The target is a response regulatory domain-containing protein from Cyanobacteriota. Its binding site combines a hydrophobic strand with the neighbouring loops and helices, offering both nonpolar side chains and exposed backbone.

Target sequence: MSKTVLIVDDEADALAIAVLALQMKTDWILLQASSGHQALEIILEQKPDLILLDMMMPDMDGRATLKKIREKYDSQALPVILVTAKVQPISQTGIDPNDVTTVFIKPFRPLELADQIRTVLGWSN

The binder is a 125-residue nanobody that starts as: QVQLVESGGGLVQAGGSLRLSCAASGFTLSKFSVAWFRRAPGKEREFVAAIRRGSGSTYYADSVKGRFTISRDHAKNTVSLQMNSLRPEDTAVYYCAALLAYGAGVDYEENYDYWGQGTRVTVSA

Computed backbone of the complex, before any changes:
């Protein structure tokens, strides 16, 4: 059964690159959100198998979005990978490490993104 | 809530061995890359050894290669550092640290999310 992945990033170019990278290497269904609010609307309509959630977004950032997601779904029901441009200790962000699968650092290597997701989630090809 | 606790430190004669253990509570340690750092009296904290999440690849400072072995015990939710052929210059407080981000450098202390309080190792001549 094909996986559904929601990609959340307010930067259109970053969204497009991530979608293209996953399309090249997978048969996954790719949903896109340009804000935390839009992501929450999409999740209500269709629960994805994974969310790639950018940390830095205007209005409703990745932390606030994650908090809303965890009000309904625990990490086993809905894995979340946080995406950030800068390495910083997650302990300084107030995010519970149990609420996320891991953190990915931008920029992605496009040809590696799908395999990195498969590795951290234990998904098969 | 998330805690790392080191154990196994103590006084040992040069040439002897010690095994340090790092136990995690409040999270699953296998989701993290784990490292040991140490601080000798009057010195800055320095990298000793690390084991990556996923691959389990191991990394060692030059000063400990061939003498120290880092390993992971998934069942006990621990990481251990076997220290053989100990020398007086190995005298330090040893710290366990955990890193959630995938792909971040394991030998940079500023990347680490959580730290233990340390366990003292004293190697006498």
């Amino acid at each position: 059964m094909s996986k559904t992945v929601l990609i959340v990033d307010d930067e259109a170019d970053a969204l497009a690159i991530a979608v293209l990278a996953l399309q090249m290497k997978t048969d996954w269904i790719l949903l896109q959100a340009s804000s935390g609010h839009q992501a929450l609307e999409i999740i209500l309509e269709q629960k994805p198998d994974l969310i790639l959630l950018d940390m830095m977004m205007p209005d409703m950032d990745g932390r606030a979005t994650l908090k809303k997601i965890r009000e309904k779904y625990d990490s086993q029901a809905l894995p979340v990978i946080l995406v950030t441009a800068k390495v910083q200790p997650i302990s300084q962000t107030g995010i519970d490490p149990n609420d996320v699968t891991t953190v990915f650092i931008k920029p992605f290597r496009p040809l590696e993104l799908a395999d990195q997701i498969r590795t951290v989630l234990g998904w098969s090809n | 809530q998330v805690q790392l606790v080191e154990s196994g430190g103590g006084l040992v004669q040069a040439g002897g061995s010690l095994r340090l253990s790092c136990a995690a509570s409040g999270f699953t340690l296998s989701k993290f890359s784990v490292a040991w750092f140490r601080r000798a009296p009057g010195k800055e904290r320095e990298f000793v050894a690390a084991i990556r999440r996923g691959s389990g690849s191991t990394y060692y400072a030059d000063s400990v290669k061939g003498r120290f072995t880092i390993s992971r015990d998934h069942a006990k939710n621990t990481v251990s550092l076997q220290m053989n052929s100990l020398r007086p210059e190995d005298t330090a407080v040893y710290y366990c640290a955990a890193l959630l981000a995938y792909g971040a450098g394991v030998d940079y202390e500023e990347n680490y999310d959580y730290w233990g309080q340390g366990t003292r190792v004293t190697v006498s001549a």

Numbering runs sequentially along each chain rather than following an antibody scheme. Every structure and effect on binding here is computed, not measured. Each step makes one or more substitutions in the current lead, the best design so far.

## Step 1: A104R

Q: Could A104R strengthen the nanobody's hold on the target?

A: No, it is predicted to weaken binding. A104, in the binder's CDR3 loop, only grazes target V87, and with arginine there the complex cannot be modelled with confidence. A long, charged side chain may be hard to fit beside that valine. Alanine stays.

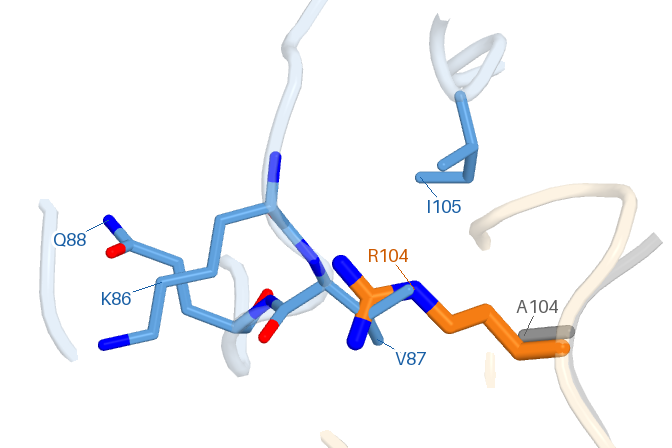
A104R laid onto the earlier pose near target V87 and I105, with the old side chain gray, the new one orange and target residues blue. Only one of the repeated predictions is pictured each time, with dashes for its possible hydrogen bonds; some don't hold up in repeat predictions, and the text doesn't count them.

## Step 2: Y102T, N111L and D113F

Q: How should the Y102T, N111L and D113F variant rank against the current lead?

A: Below it in predicted binding, so it is dropped. In CDR3, Y102 lies against target F104, Q116 and V120, N111 meets target V87, and D113 hydrogen-bonds to the backbone of target I90. The variant has no reliable placement. Losing the tyrosine ring or the aspartate's bond could matter, but the three effects cannot be separated.

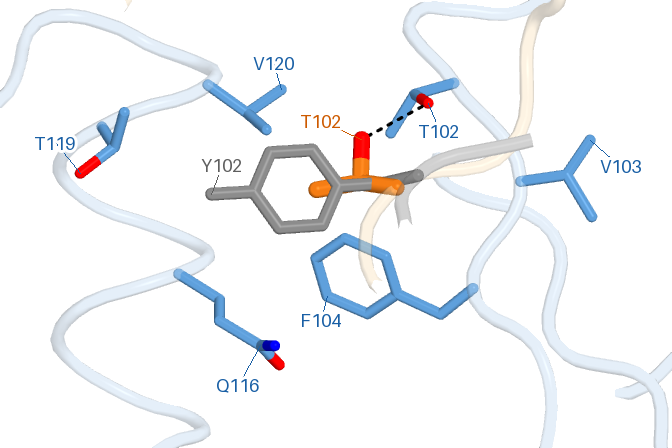
Binder Y102T beside target V103, F104, Q116 and V120.

## Step 3: D113L

Q: Is D113L alone worth pursuing?

A: No, it is expected to bind worse. Binder D113 rests against target P89 and I90, bonding through its side chain to the I90 backbone and through its own backbone to target S91. Leucine is similar in shape but cannot make the side-chain bond, which may be why no convincing complex emerges.

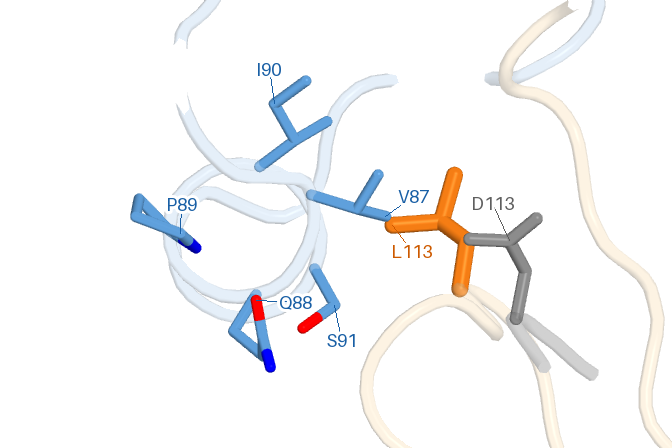
D113L beside target P89, I90 and S91.

## Step 4: S55D

Q: Does the S55D variant gain or lose affinity?

A: It gains predicted affinity and becomes the current lead. Neither serine nor aspartate at this CDR2 position touches the target consistently, and binder N111 loses its packing against target V87. The contacts do not explain the gain.

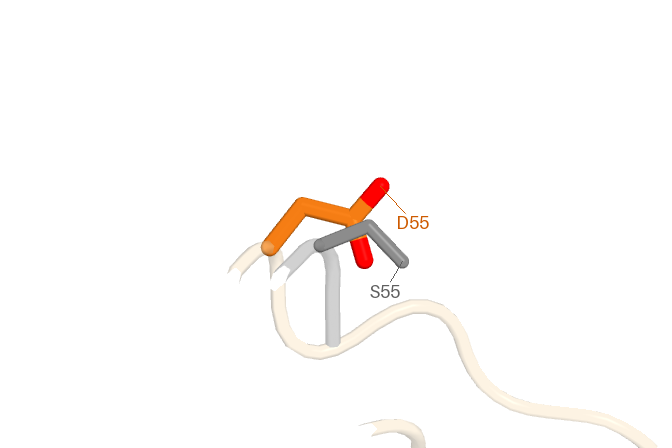
S55D, with no target residue close enough to draw.

## Step 5: K31R

Q: Could K31R boost binding?

A: No, predicted binding stays about level, so lysine remains. In CDR1, K31 hydrogen-bonds to the backbone of target P97 and V100 and leans on target T101. Arginine, also a positively charged donor, keeps both bonds and adds one to target N98. However, the T101 packing goes, as does binder R53's bond to the T101 backbone, so the changes may cancel.

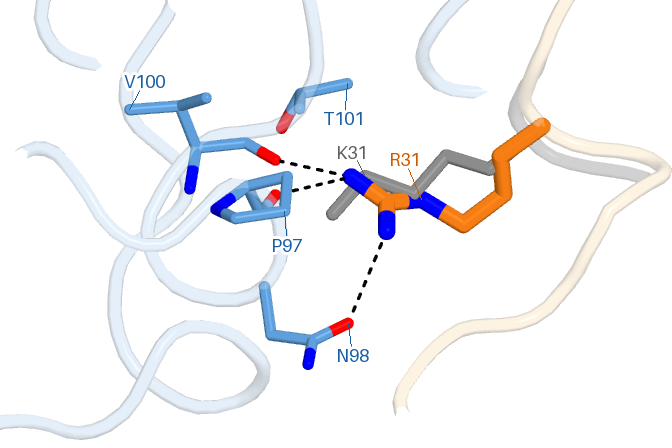
K31R beside target P97, N98, V100 and T101.

## Step 6: D113W

Q: Where does D113W rank against the current lead?

A: Below it in modelled binding. Tryptophan lies against target I90, I95 and V103 but gives up the aspartate's hydrogen bonds to I90 and S91. Other contacts shift: binder F27 and Y114 gain interactions, R53 loses one, and L100 trades target I90 and P97 for V103. The new nonpolar contact apparently cannot repay those losses.

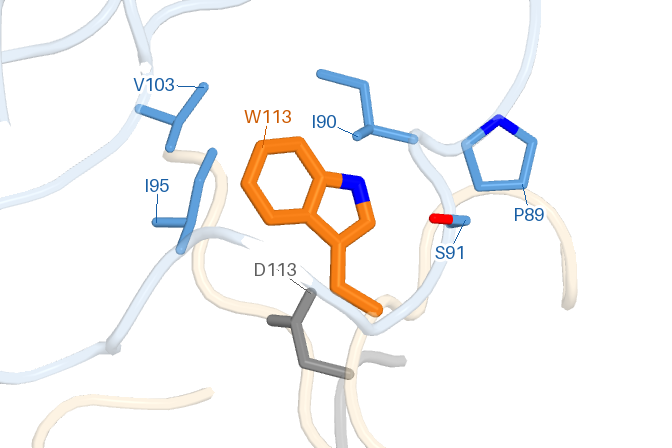
D113W beside target I90, S91, I95 and V103.

## Step 7: L100Y

Q: Is L100Y worth taking forward?

A: No, it is predicted to bind far worse. L100, in CDR3, nestles among target I90, P97 and T102, and its backbone bonds to that threonine. Tyrosine leaves the binder without a dependable placement, suggesting that this space suits leucine but not a larger ring with a polar tip.

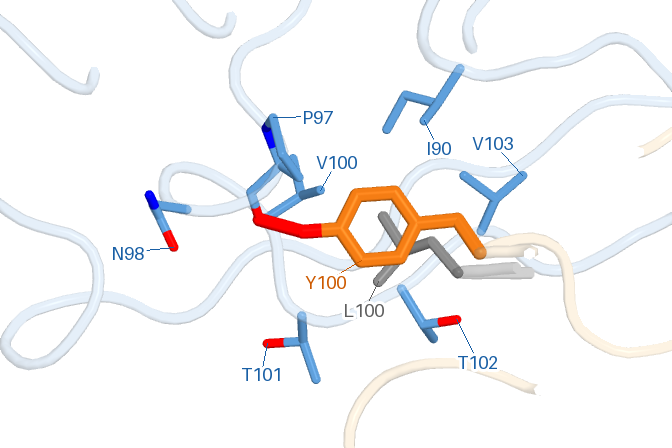
Binder L100Y among target I90, P97, T102 and V103.

## Step 8: K31M

Q: Does K31M raise or lower affinity?

A: It lowers predicted affinity sharply, and the bound arrangement becomes uncertain. Methionine is long and flexible like lysine, but cannot donate hydrogen bonds to the backbone of target P97 and V100. Since arginine is tolerated, a positively charged donor seems to be what counts.

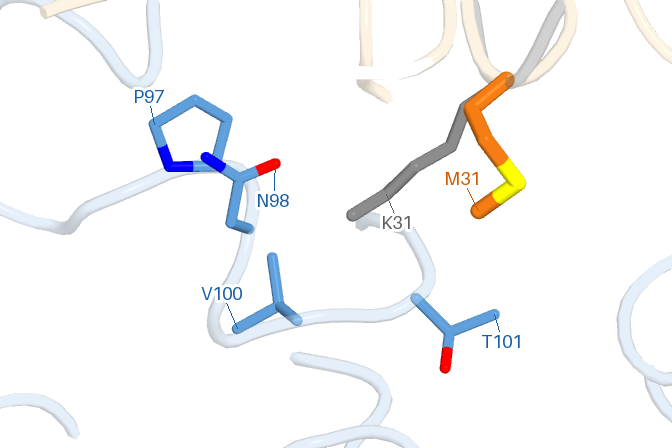
K31M laid onto the earlier pose near target P97 and V100.

## Step 9: F27Y, A101G and D113E

Q: Could F27Y, A101G and D113E together improve binding?

A: No, computed binding falls steeply, with no trustworthy model of the complex. In the current lead, CDR1's F27 brushes target N98 and CDR3's A101 contacts target I105. Glycine removes that methyl group and may loosen the loop, while glutamate may overshoot the aspartate's bond to target I90. No single substitution can be blamed.

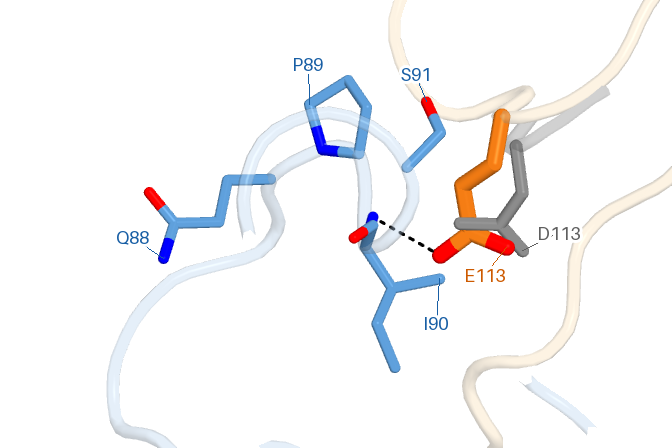
D113E beside target P89, I90 and S91.

## Step 10: Y114W

Q: How does Y114W compare with the current lead?

A: It ranks lower in predicted binding, so tyrosine stays. Both rings at this CDR3 position sit against target I90, S91 and P97, and binder N111 even regains contact with target V87. The contacts offer no clear reason for the decline.

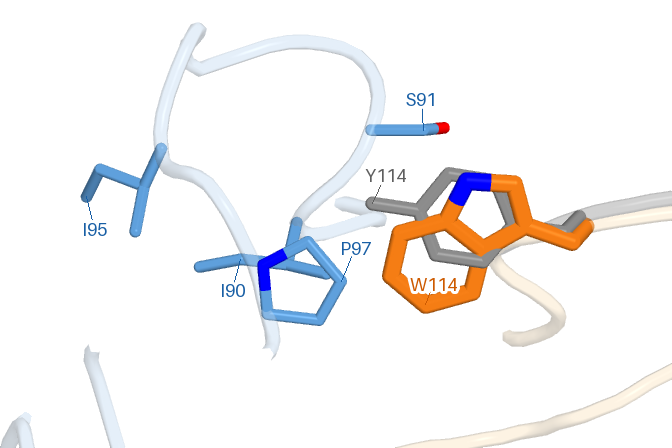
Y114W beside target I90, S91, I95 and P97.

## Step 11: N111Q

Q: Is N111Q worth pursuing?

A: Not for binding, which is predicted to be about unchanged. Binder N111 only skims target V87 and P89. The longer glutamine settles against V87, but binder Y114 loses contact with target I90, perhaps an even trade. Asparagine is kept.

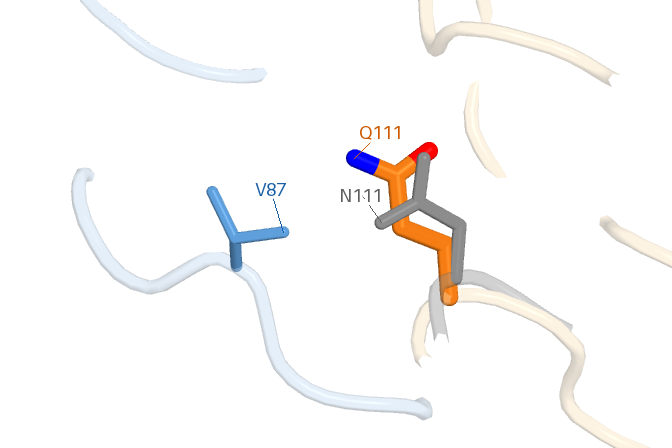
N111Q beside target V87.

## Step 12: R53Q, Y102N and Y114L

Q: Does combining R53Q, Y102N and Y114L gain or lose affinity?

A: It loses a great deal of predicted affinity. In CDR2, R53 hydrogen-bonds to target T102 and the T101 backbone, whereas glutamine hardly reaches T102. Asparagine at binder position 102 keeps the backbone pairing with target V103 and the contact with F104, but misses Q116 and V120. Leucine at binder position 114 makes no lasting contact. The smaller side chains probably leave too much of the site uncovered, though their individual shares are unknown.

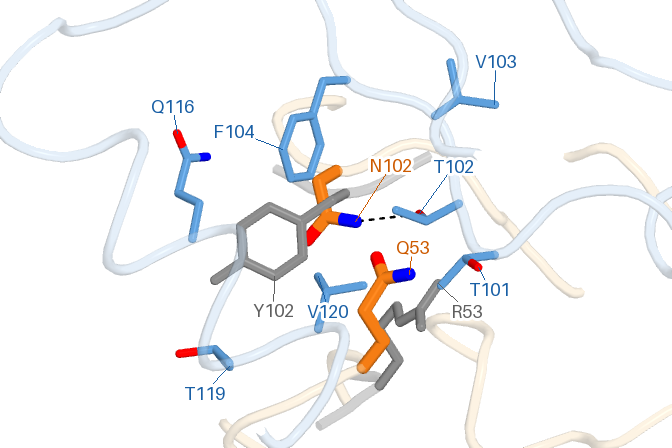
Binder Y102N and R53Q near target T101, T102, F104, Q116 and V120.

## Step 13: K31R, G103L and G105P

Q: Could K31R, G103L and G105P together strengthen binding?

A: Yes, they are predicted to, and all three join the current lead. Binder R31 again adds a bond to target N98. In CDR3, L103 just grazes target Q116, P105 makes no steady contact, and N111 returns to target V87. K31R alone is neutral, which points to the CDR3 substitutions or the combination. Replacing two flexible glycines may steady the loop.

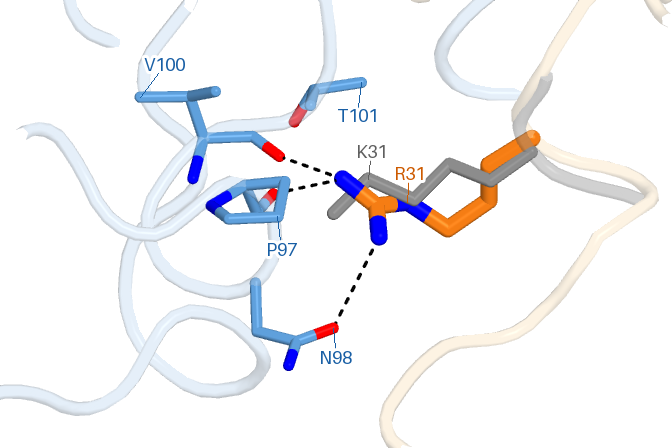
K31R near target P97, N98, V100 and T101.

## Step 14: R31P, A101G and Y112S

Q: Where should the R31P, A101G and Y112S variant rank?

A: Far below the current lead in predicted binding, with no reliable bound arrangement. Proline cannot supply arginine's hydrogen bonds to target P97, N98 and V100. In CDR3, glycine removes the methyl that meets target V103, and serine replaces a ring lightly touching target P89. Losing the donor echoes K31M, but any of the three may contribute.

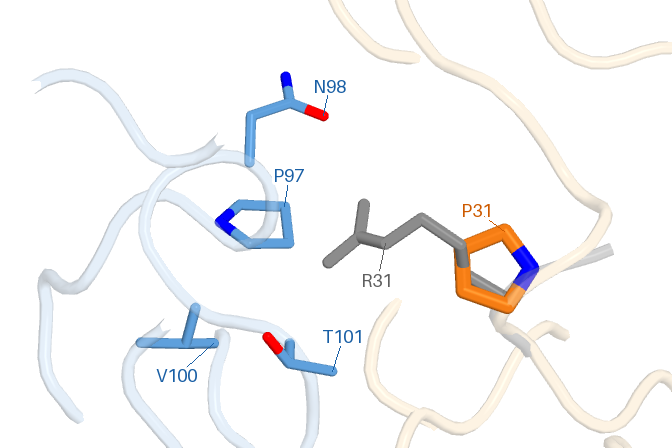
R31P laid onto the earlier pose near target P97, N98 and V100.

## Step 15: S57P

Q: Does S57P gain or lose affinity?

A: It gains predicted affinity and is carried forward. Neither residue at this CDR2 position keeps contact with the target, and binder R31 loses its bond to target N98. Proline might favor a useful loop shape, but the contacts do not account for the result.

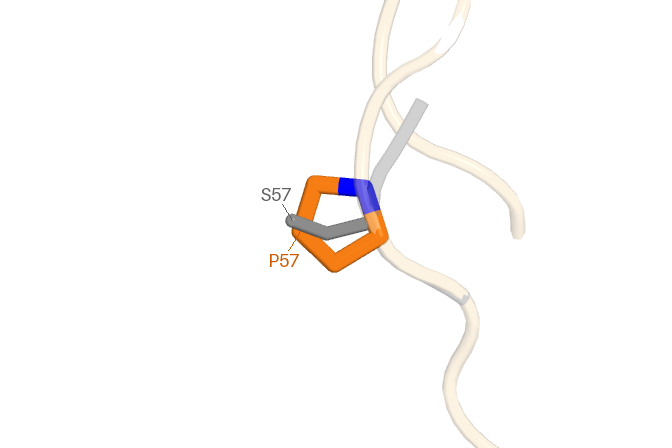
S57P, with no target residue close enough to draw.

## What the target wants

The best design carries K31R, S55D, S57P, G103L and G105P. Its modelled interface is confident, and its predicted binding is far better than the starting nanobody's.

Final sequence: QVQLVESGGGLVQAGGSLRLSCAASGFTLSRFSVAWFRRAPGKEREFVAAIRRGDGPTYYADSVKGRFTISRDHAKNTVSLQMNSLRPEDTAVYYCAALLAYLAPVDYEENYDYWGQGTRVTVSA

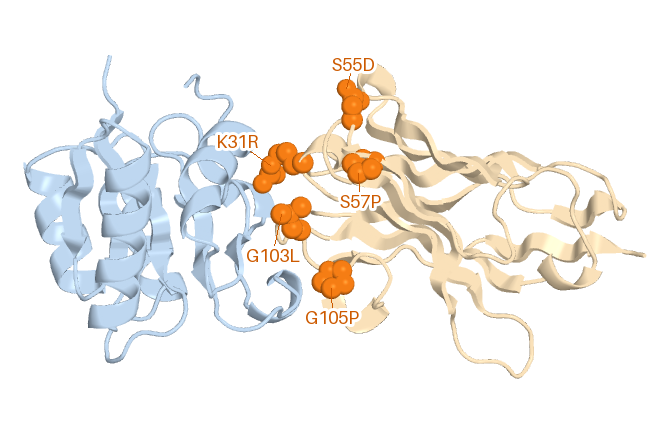
The final complex, with the target pale blue, the binder pale orange and side chains that differ from the start as orange spheres.

The predictions favor a binder that covers the target's nonpolar patches while hydrogen-bonding to its backbone. CDR3 does most of the covering: leucine at 100 and tyrosine at 114 meet target I90 and P97, while tyrosine at 102 pairs with the backbone of target V103 and spans F104, Q116 and V120.

Around that core, they favor lysine or arginine at binder position 31 for the backbone of target P97 and V100, and aspartate at 113 for the backbone of target I90. Binder R53 adds a bond to target T102, although neither it nor binder Y102 is tested alone.

The predictions argue against larger rings at binder positions 100 and 114, arginine at 104, and nonpolar replacements at 31 or 113. They favor keeping the chemistry of those contacts and changing residues at or beyond the interface's edge: aspartate at 55, proline at 57 and, alongside R31, leucine at 103 with proline at 105.